# Fitting a nanobody to a Paenibacillus phosphatase domain

How can a binder cover exposed, greasy side chains while also satisfying the backbone groups and the acidic residue among them? That is the problem at this site, built mostly of loops, on a phosphotyrosine protein phosphatase I domain-containing protein from Paenibacillus.

Target sequence: MKQPKRIFFWCTHNRCRSQLAASYTSFYADRRVQVDSGGIDPRPVHTLTVQVLQEEHVPCHEESGKLLNMISFVDSDVIIILCDETREACPVIPFGLDYRVWPITDPLAANNPTILAVRQTRDEIKMYVRELLNEYGLLRTF

Starting nanobody: QVQLQESGGGLVQAGGSLRLSCAASGSTSSIDPMGWYRQAPGKQREFVAISLSVITVLAGSVKGRFTISRDNAKNTVYLQMNSLEPEDTAVYYCNVIKSLIRYWGQGTQVTVSA

The predicted pose of the binder on its target:
């Protein structure tokens, strides 16, 4: 199986789900892999996002959410859309781009998001990331 | 500063179609997301659609009936609304996100009669 050079993670705001995915991918993956993330309505990285990463001593990949860079997005070998269409509006991806959807609920959608909800989302995303990297033989040995 | 001008609202019978336009002026570019929200009487403003380049996001309630498109040369976003229902009656607000700040238009009324 051909190993990807670039992996892109999307969520609407690029403040929690895609930040967690990018951070754990950067932490676990072979150093040859480039990781990027973005959204269409970017917001600052949530303090709960940073907190759950700090619990496991994982550096946050970005300091702030950012707008999707179209060049980085279309040039990525693996595109992951973190979006739960049963609970939110998800993007329509143009035909010809290979992508996968991880149907992960936005833990920040509630009026009063909790660290427990964000931690559960982190653990779910961590499982998906490890499976993805294992599929390509990209898990780094510590 | 960003200024937004909506047009194309009006009165239409259920099942009909309308096309809303929103032109952005001032310091905007083709890489700034543009979209639509709507507010019905007595309700909170709700998301309808947003576009950045070829990537679009549509609210579930309008998916399949509405489409969003953009003319980057004119810095204009369009909302094509088909199969309109009385529940679509609202003031439709254009918006653009620039440098993490959301700018709003003044709104255009859409009224769908039974």
């Amino acid at each position: 199986m051909k190993q990807p050079k670039r992996i892109f993670f999307w969520c609407t705001h690029n403040r929690c789900r895609s930040q967690l995915a990018a951070s754990y991918t950067s932490f676990y993956a072979d150093r040859r892999v480039q990781v990027d993330s973005g959204g269409i309505d970017p917001r600052p990285v949530h303090t709960l996002t940073v907190q759950v990463l700090q619990e496991e001593h994982v550096p946050c990949h970005e300091e702030s959410g950012k707008l999707l860079n179209m060049i980085s997005f279309v040039d990525s070998d693996v595109i992951i859309i973190l979006c739960d269409e049963t609970r939110e509006a998800c993007p329509v991806i143009p035909f010809g781009l290979d992508y996968r959807v991880w149907p992960i609920t936005d833990p920040l959608a509630a009026n009063n998001p909790t660290i427990l909800a964000v931690r559960q989302t982190r653990d779910e995303i961590k499982m998906y990331v490890r499976e993805l990297l294992n599929e390509y033989g990209l898990l780094r040995t510590f | 500063q960003v200024q937004l001008q909506e047009s194309g609202g009006g009165l239409v019978q259920a099942g009909g179609s309308l096309r809303l336009s929103c032109a952005a002026s001032g310091s905007t570019s083709s890489i700034d997301p543009m979209g639509w929200y709507r507010q019905a009487p007595g309700k909170q403003r709700e998301f309808v659609a947003i576009s950045l380049s070829v990537i679009t996001v549509l609210a579930g309630s309008v998916k399949g009936r509405f489409t969003i498109s953009r003319d980057n040369a004119k810095n204009t976003v369009y909302l094509q609304m088909n199969s309109l229902e009385p529940e679509d009656t609202a003031v439709y607000y254009c918006n653009v996100i620039k440098s993490l700040i959301r700018y709003w238009g003044q709104g255009t009324q859409v009224t769908v009669s039974a």

The structures and binding effects below are all computed estimates that experiments would have to confirm. Numbering is sequential along each chain and follows no antibody scheme. Each variant is compared with the parent sequence, the best design so far.

## L52I + I97V

Binder Leu52, in CDR2, rests against target Ile40, Leu67 and Leu68, while Ile97, in CDR3, meets target Asp41. With L52I + I97V, would binding get stronger?

No, it is predicted to weaken, and no reliable complex emerges. Isoleucine branches nearer the backbone than leucine and may fit poorly, though shortening residue 97 could also be responsible.

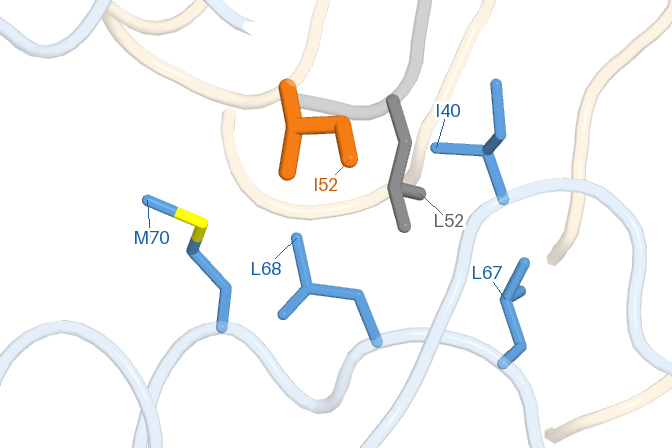
L52I beside target Ile40, Leu67 and Leu68, with the old side chain gray, the new one orange and target residues blue. Only one of the repeated predictions is pictured each time, with dashes for its possible hydrogen bonds; some don't hold up in repeat predictions, and the text doesn't count them.

## V54M + L58I

In CDR2, Val54 touches target Pro94 and Leu58 grazes target Ala89. Is binding gained or reduced with V54M + L58I?

Neither: predicted binding is about the same, so the parent sequence stays. Met54 additionally reaches target Met70, and Ile58 remains marginal. An extra hydrophobic contact need not bring a gain.

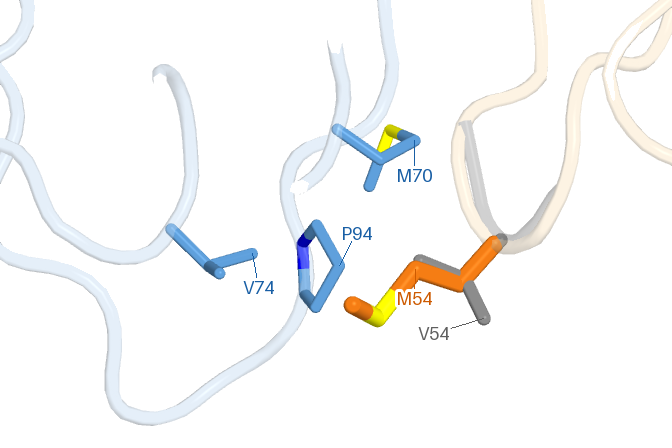
V54M near target Met70, Val74 and Pro94.

## I31Y + I55Y

Ile31, in CDR1, brushes target Leu67, while Ile55, in CDR2, lies against target Met70, Phe73 and Pro94. After I31Y + I55Y, does binding go down?

Yes, predicted binding falls, with no dependable pose. Tyrosine may be too bulky or polar for the patch around binder position 55, but neither change is tested alone.

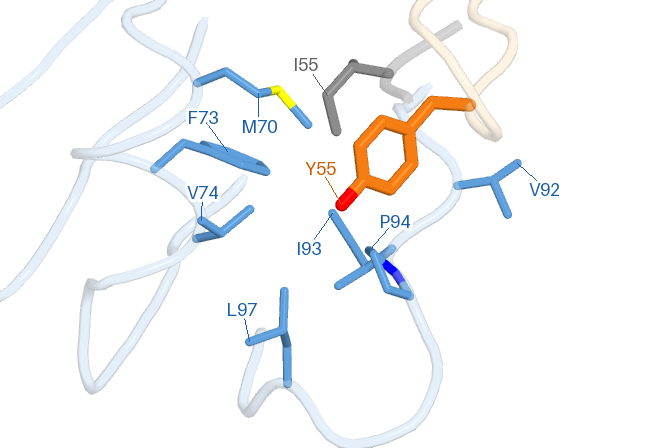
I55Y among target Met70, Phe73 and Pro94.

## P33S + V54L

Pro33, in CDR1, covers target Ile40 and Leu67, and binder Val54 meets target Pro94. Would P33S + V54L outcompete the parent sequence?

No, it is expected to lose, and its placement is uncertain. Leucine's longer reach or serine's polar hydroxyl may suit these nonpolar neighbours poorly.

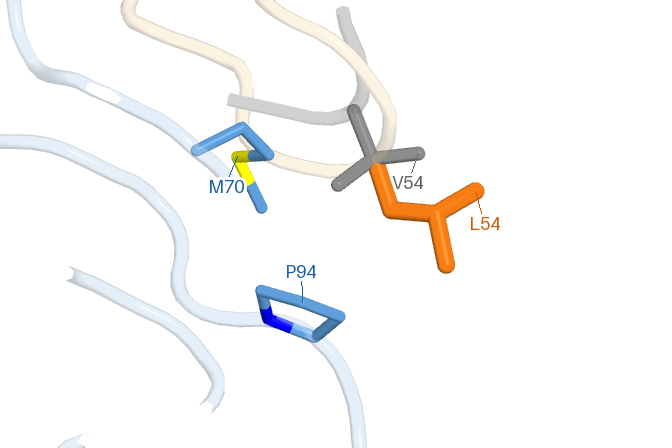
V54L beside target Met70 and Pro94.

## I31W + V57Y

Binder Ile31 skims target Leu67, while binder Val57 nestles among target Ile40, Ala89, Cys90 and Pro91. What does I31W + V57Y do to binding?

It weakens predicted binding and leaves no convincing pose. An aromatic ring plausibly overfills the valine's space, although the tryptophan could also interfere.

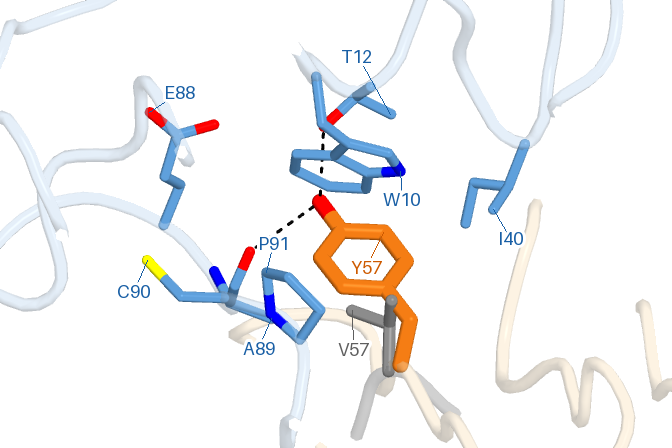
V57Y among target Trp10, Ile40, Ala89 and Pro91.

## L52V + L58G

Binder Leu52 contacts target Ile40, Leu67 and Leu68, whereas binder Leu58 hardly reaches target Ala89. Would L52V + L58G make binding stronger?

No, computed binding weakens, without a trustworthy complex. Valine may fall short of the hydrophobic patch, and glycine may loosen CDR2.

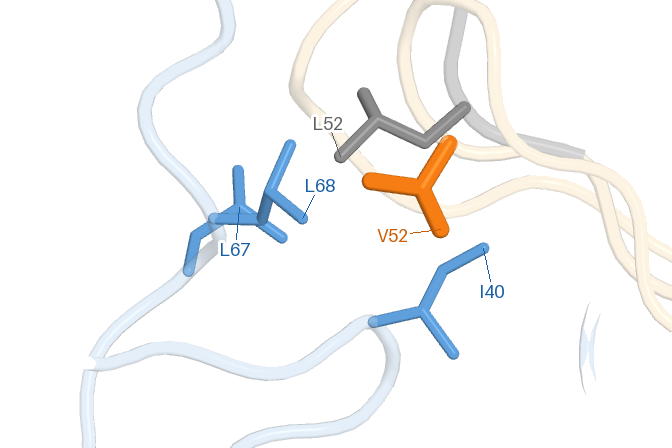
L52V, laid onto the parent's pose, beside target Ile40, Leu67 and Leu68.

## S53L + V57L

In CDR2, Ser53 touches target Met70, and Val57 sits against target Ile40 and Ala89 through Pro91. Is binding gained or reduced with S53L + V57L?

Reduced, the prediction says, and the pose is unresolved. Both changes add bulk where the chains already meet, so crowding is a reasonable guess.

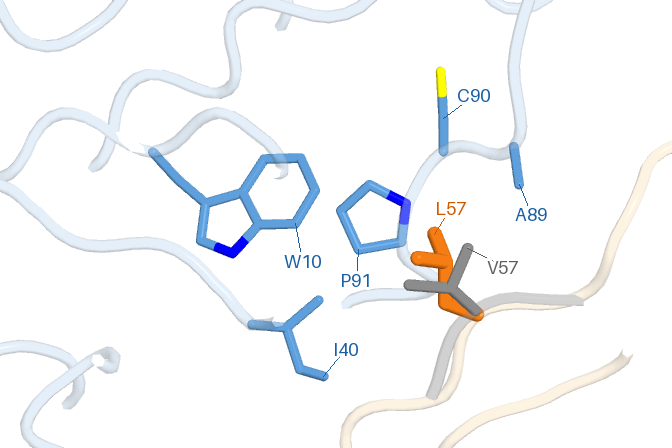
V57L near target Trp10, Ile40, Ala89 and Pro91.

## V54P + I97T

Binder Val54 leans on target Pro94, and binder Ile97 on target Asp41. Does binding drop after V54P + I97T?

Yes, it is predicted to drop, with no clear bound arrangement. Proline might distort CDR2, while threonine removes nonpolar surface from CDR3.

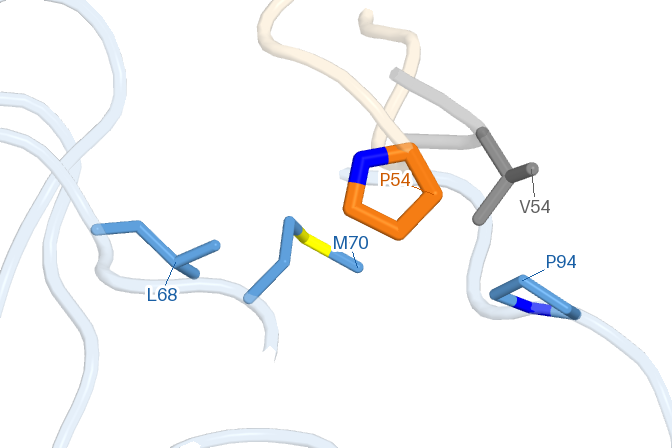
V54P, laid onto the parent's pose, near target Leu68, Met70 and Pro94.

## S53G + L58Y

Binder Ser53 contacts target Met70, and binder Leu58 just reaches target Ala89. Would S53G + L58Y outcompete the parent sequence?

Yes, it is predicted to, and it becomes the new parent. Tyr58 settles against target Val92, while Gly53 only grazes target Met70. Binder Ile55 leaves target Pro94, and binder Arg102 is no longer near the like charge of target Arg43. Aromatic packing, a freer turn or reduced repulsion could each contribute.

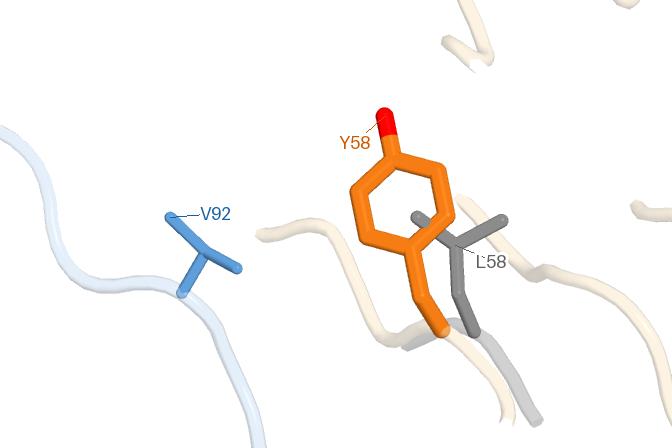
L58Y beside target Val92.

## T56L + V57I

In CDR2, Thr56 makes a backbone-to-backbone hydrogen bond with target Val92, and Val57 touches target Ala89, Cys90 and Pro91. What does T56L + V57I do to binding?

It weakens modelled binding. The backbone bond survives, and Ile57 picks up target Trp10 and Ile40 while losing Cys90. Every larger residue tried at binder position 57 has accompanied a loss, which suggests limited room.

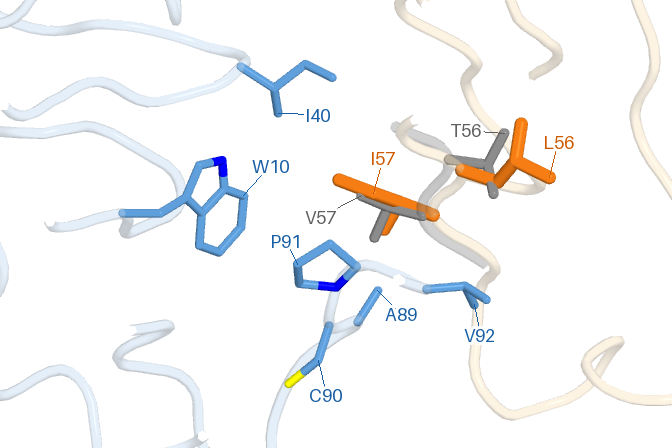
T56L + V57I near target Trp10, Ile40, Pro91 and Val92.

## P33G + L52Y

Binder Pro33 and Leu52 share target Ile40 and Leu67, and Leu52 also meets target Leu68. With P33G + L52Y, would binding get stronger?

Yes, predicted binding strengthens, and both changes are kept. Tyr52 lies against target Ile40, Leu68 and Met70 and hydrogen-bonds to the Leu68 backbone. Gly33 makes no lasting contact but may leave room for the ring. Tyrosine plausibly suits this spot by serving both greasy side chains and a polar backbone.

Elsewhere, target Asp41 trades its salt bridge with binder Arg102 for a hydrogen bond and packing with framework Tyr37. Binder Val54 gains target Val74, while binder Val57 loses target Ala89.

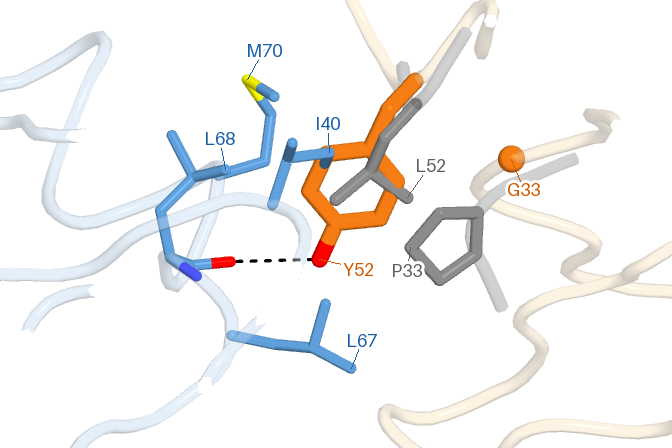
P33G + L52Y beside target Ile40, Leu67, Leu68 and Met70.

## S30G + S99N

Neither Ser30, in CDR1, nor Ser99, in CDR3, touches the target consistently. Is binding gained or reduced with S30G + S99N?

Gained, by prediction, so this variant becomes the parent. The new residues make no lasting contact either, leaving the gain unexplained.

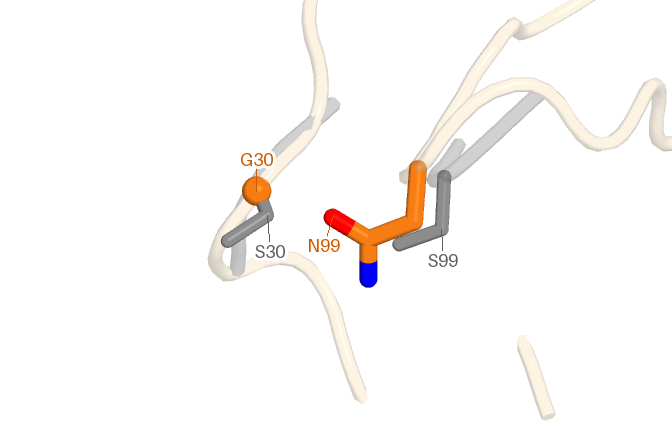
S30G + S99N, with no target residue close enough to draw.

## Y52V + V54L

Binder Tyr52 now spans target Ile40, Leu67, Leu68 and Met70, keeping its hydrogen bond, and binder Val54 meets target Val74 and Pro94. After Y52V + V54L, does binding go down?

Yes, predicted binding falls sharply. Val52 loses the hydrogen bond and target Met70, Leu54 swaps target Val74 for Met70, and binder Tyr37 releases target Asp41. Losing both polar links probably matters, though V54L may share the blame.

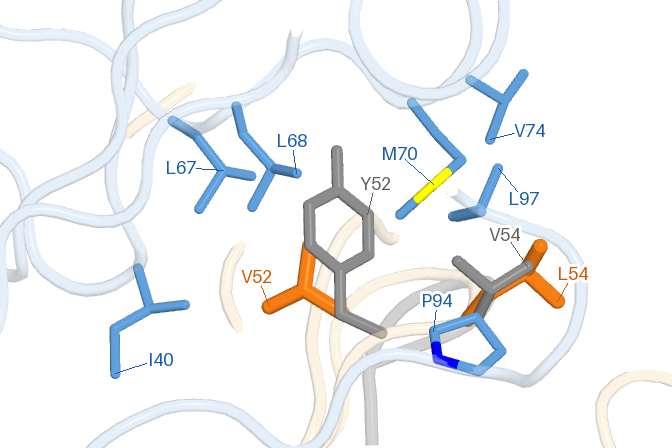
Y52V + V54L among target Ile40, Leu68, Met70, Val74 and Pro94.

## Y58V + I97M

In this parent, binder Tyr58 only brushes target Ala89, and binder Ile97 rests on target Leu67. Would Y58V + I97M outcompete the parent sequence?

No, it is expected to lose heavily. Both new residues keep those contacts, so the cause may be indirect. Binder Tyr37, Ile50 and Val57 lose their packing against target Asp41, Ile40 and Trp10 respectively, and gains elsewhere, including binder Arg102's restored salt bridge, apparently fail to compensate.

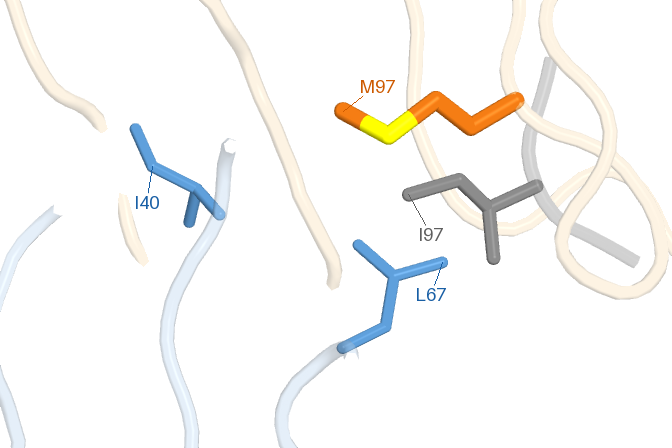
I97M beside target Ile40 and Leu67.

## S29F + R102M

Ser29, in CDR1, has no stable contact, while Arg102, in CDR3, hydrogen-bonds to the backbone of target Ile40. What does S29F + R102M do to binding?

It strengthens predicted binding, and both changes carry forward. Phe29 finds no steady partner, and Met102 lightly touches target Ile40, Pro42 and Leu67. A neutral side chain may suit that nonpolar edge, but such faint contacts explain little.

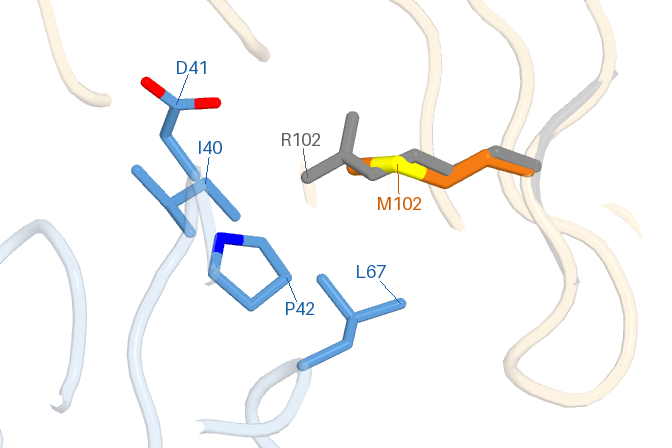
R102M near target Ile40, Asp41, Pro42 and Leu67.

## I97T + L100I

In CDR3, Ile97 and Leu100 both press on target Leu67, and Leu100 also meets target Asn69. Would I97T + L100I make binding stronger?

No, it is predicted to become far weaker, with no reliable pose. Added polarity and shifted branching may spoil the cover over target Leu67.

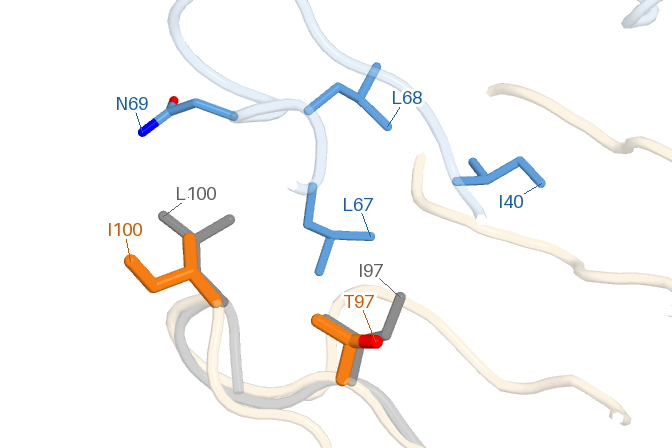
I97T + L100I near target Ile40, Leu67, Leu68 and Asn69.

## What this target wants

The best design carries S29F + S30G + P33G + L52Y + S53G + L58Y + S99N + R102M. It is predicted to bind far better than the start, with a confidently modelled interface.

Final sequence: QVQLQESGGGLVQAGGSLRLSCAASGSTFGIDGMGWYRQAPGKQREFVAISYGVITVYAGSVKGRFTISRDNAKNTVYLQMNSLEPEDTAVYYCNVIKNLIMYWGQGTQVTVSA

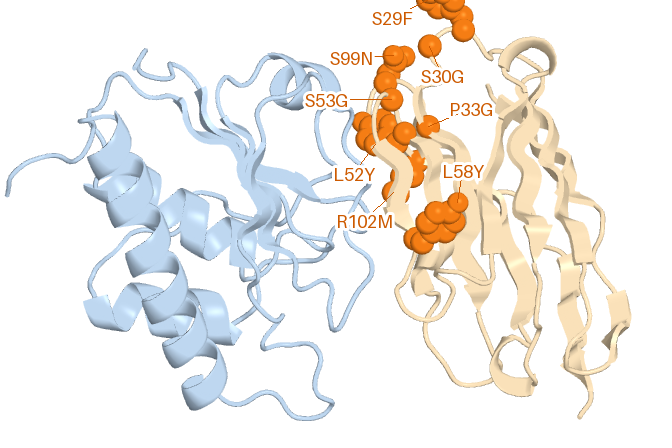
The final complex, with the target pale blue, the binder pale orange and side chains that differ from the start as orange spheres.

The predictions favor a closely fitted hydrophobic surface with well-placed hydrogen bonds. In CDR2, Tyr52 covers target Ile40, Leu67, Leu68 and Met70 and bonds to the Leu68 backbone. Compact binder side chains surround it: Ile50 on target Ile40, Val54 and Ile55 around target Phe73, and Val57 on target Trp10 and Pro91. Binder Thr56 pairs its backbone with target Val92.

Framework Tyr37 and Phe47 engage target Asp41 without a salt bridge, while Ile97 and Leu100 in CDR3 give target Leu67 an aliphatic cover. The favored binder also has glycine at 33 and 53 and tyrosine at 58, despite little direct contact.

The predictions discourage valine or isoleucine at binder position 52, leucine or proline at 54, tyrosine at 55, extra bulk at 57, and replacing Ile97. Because every change comes paired with another, each preference remains an inference.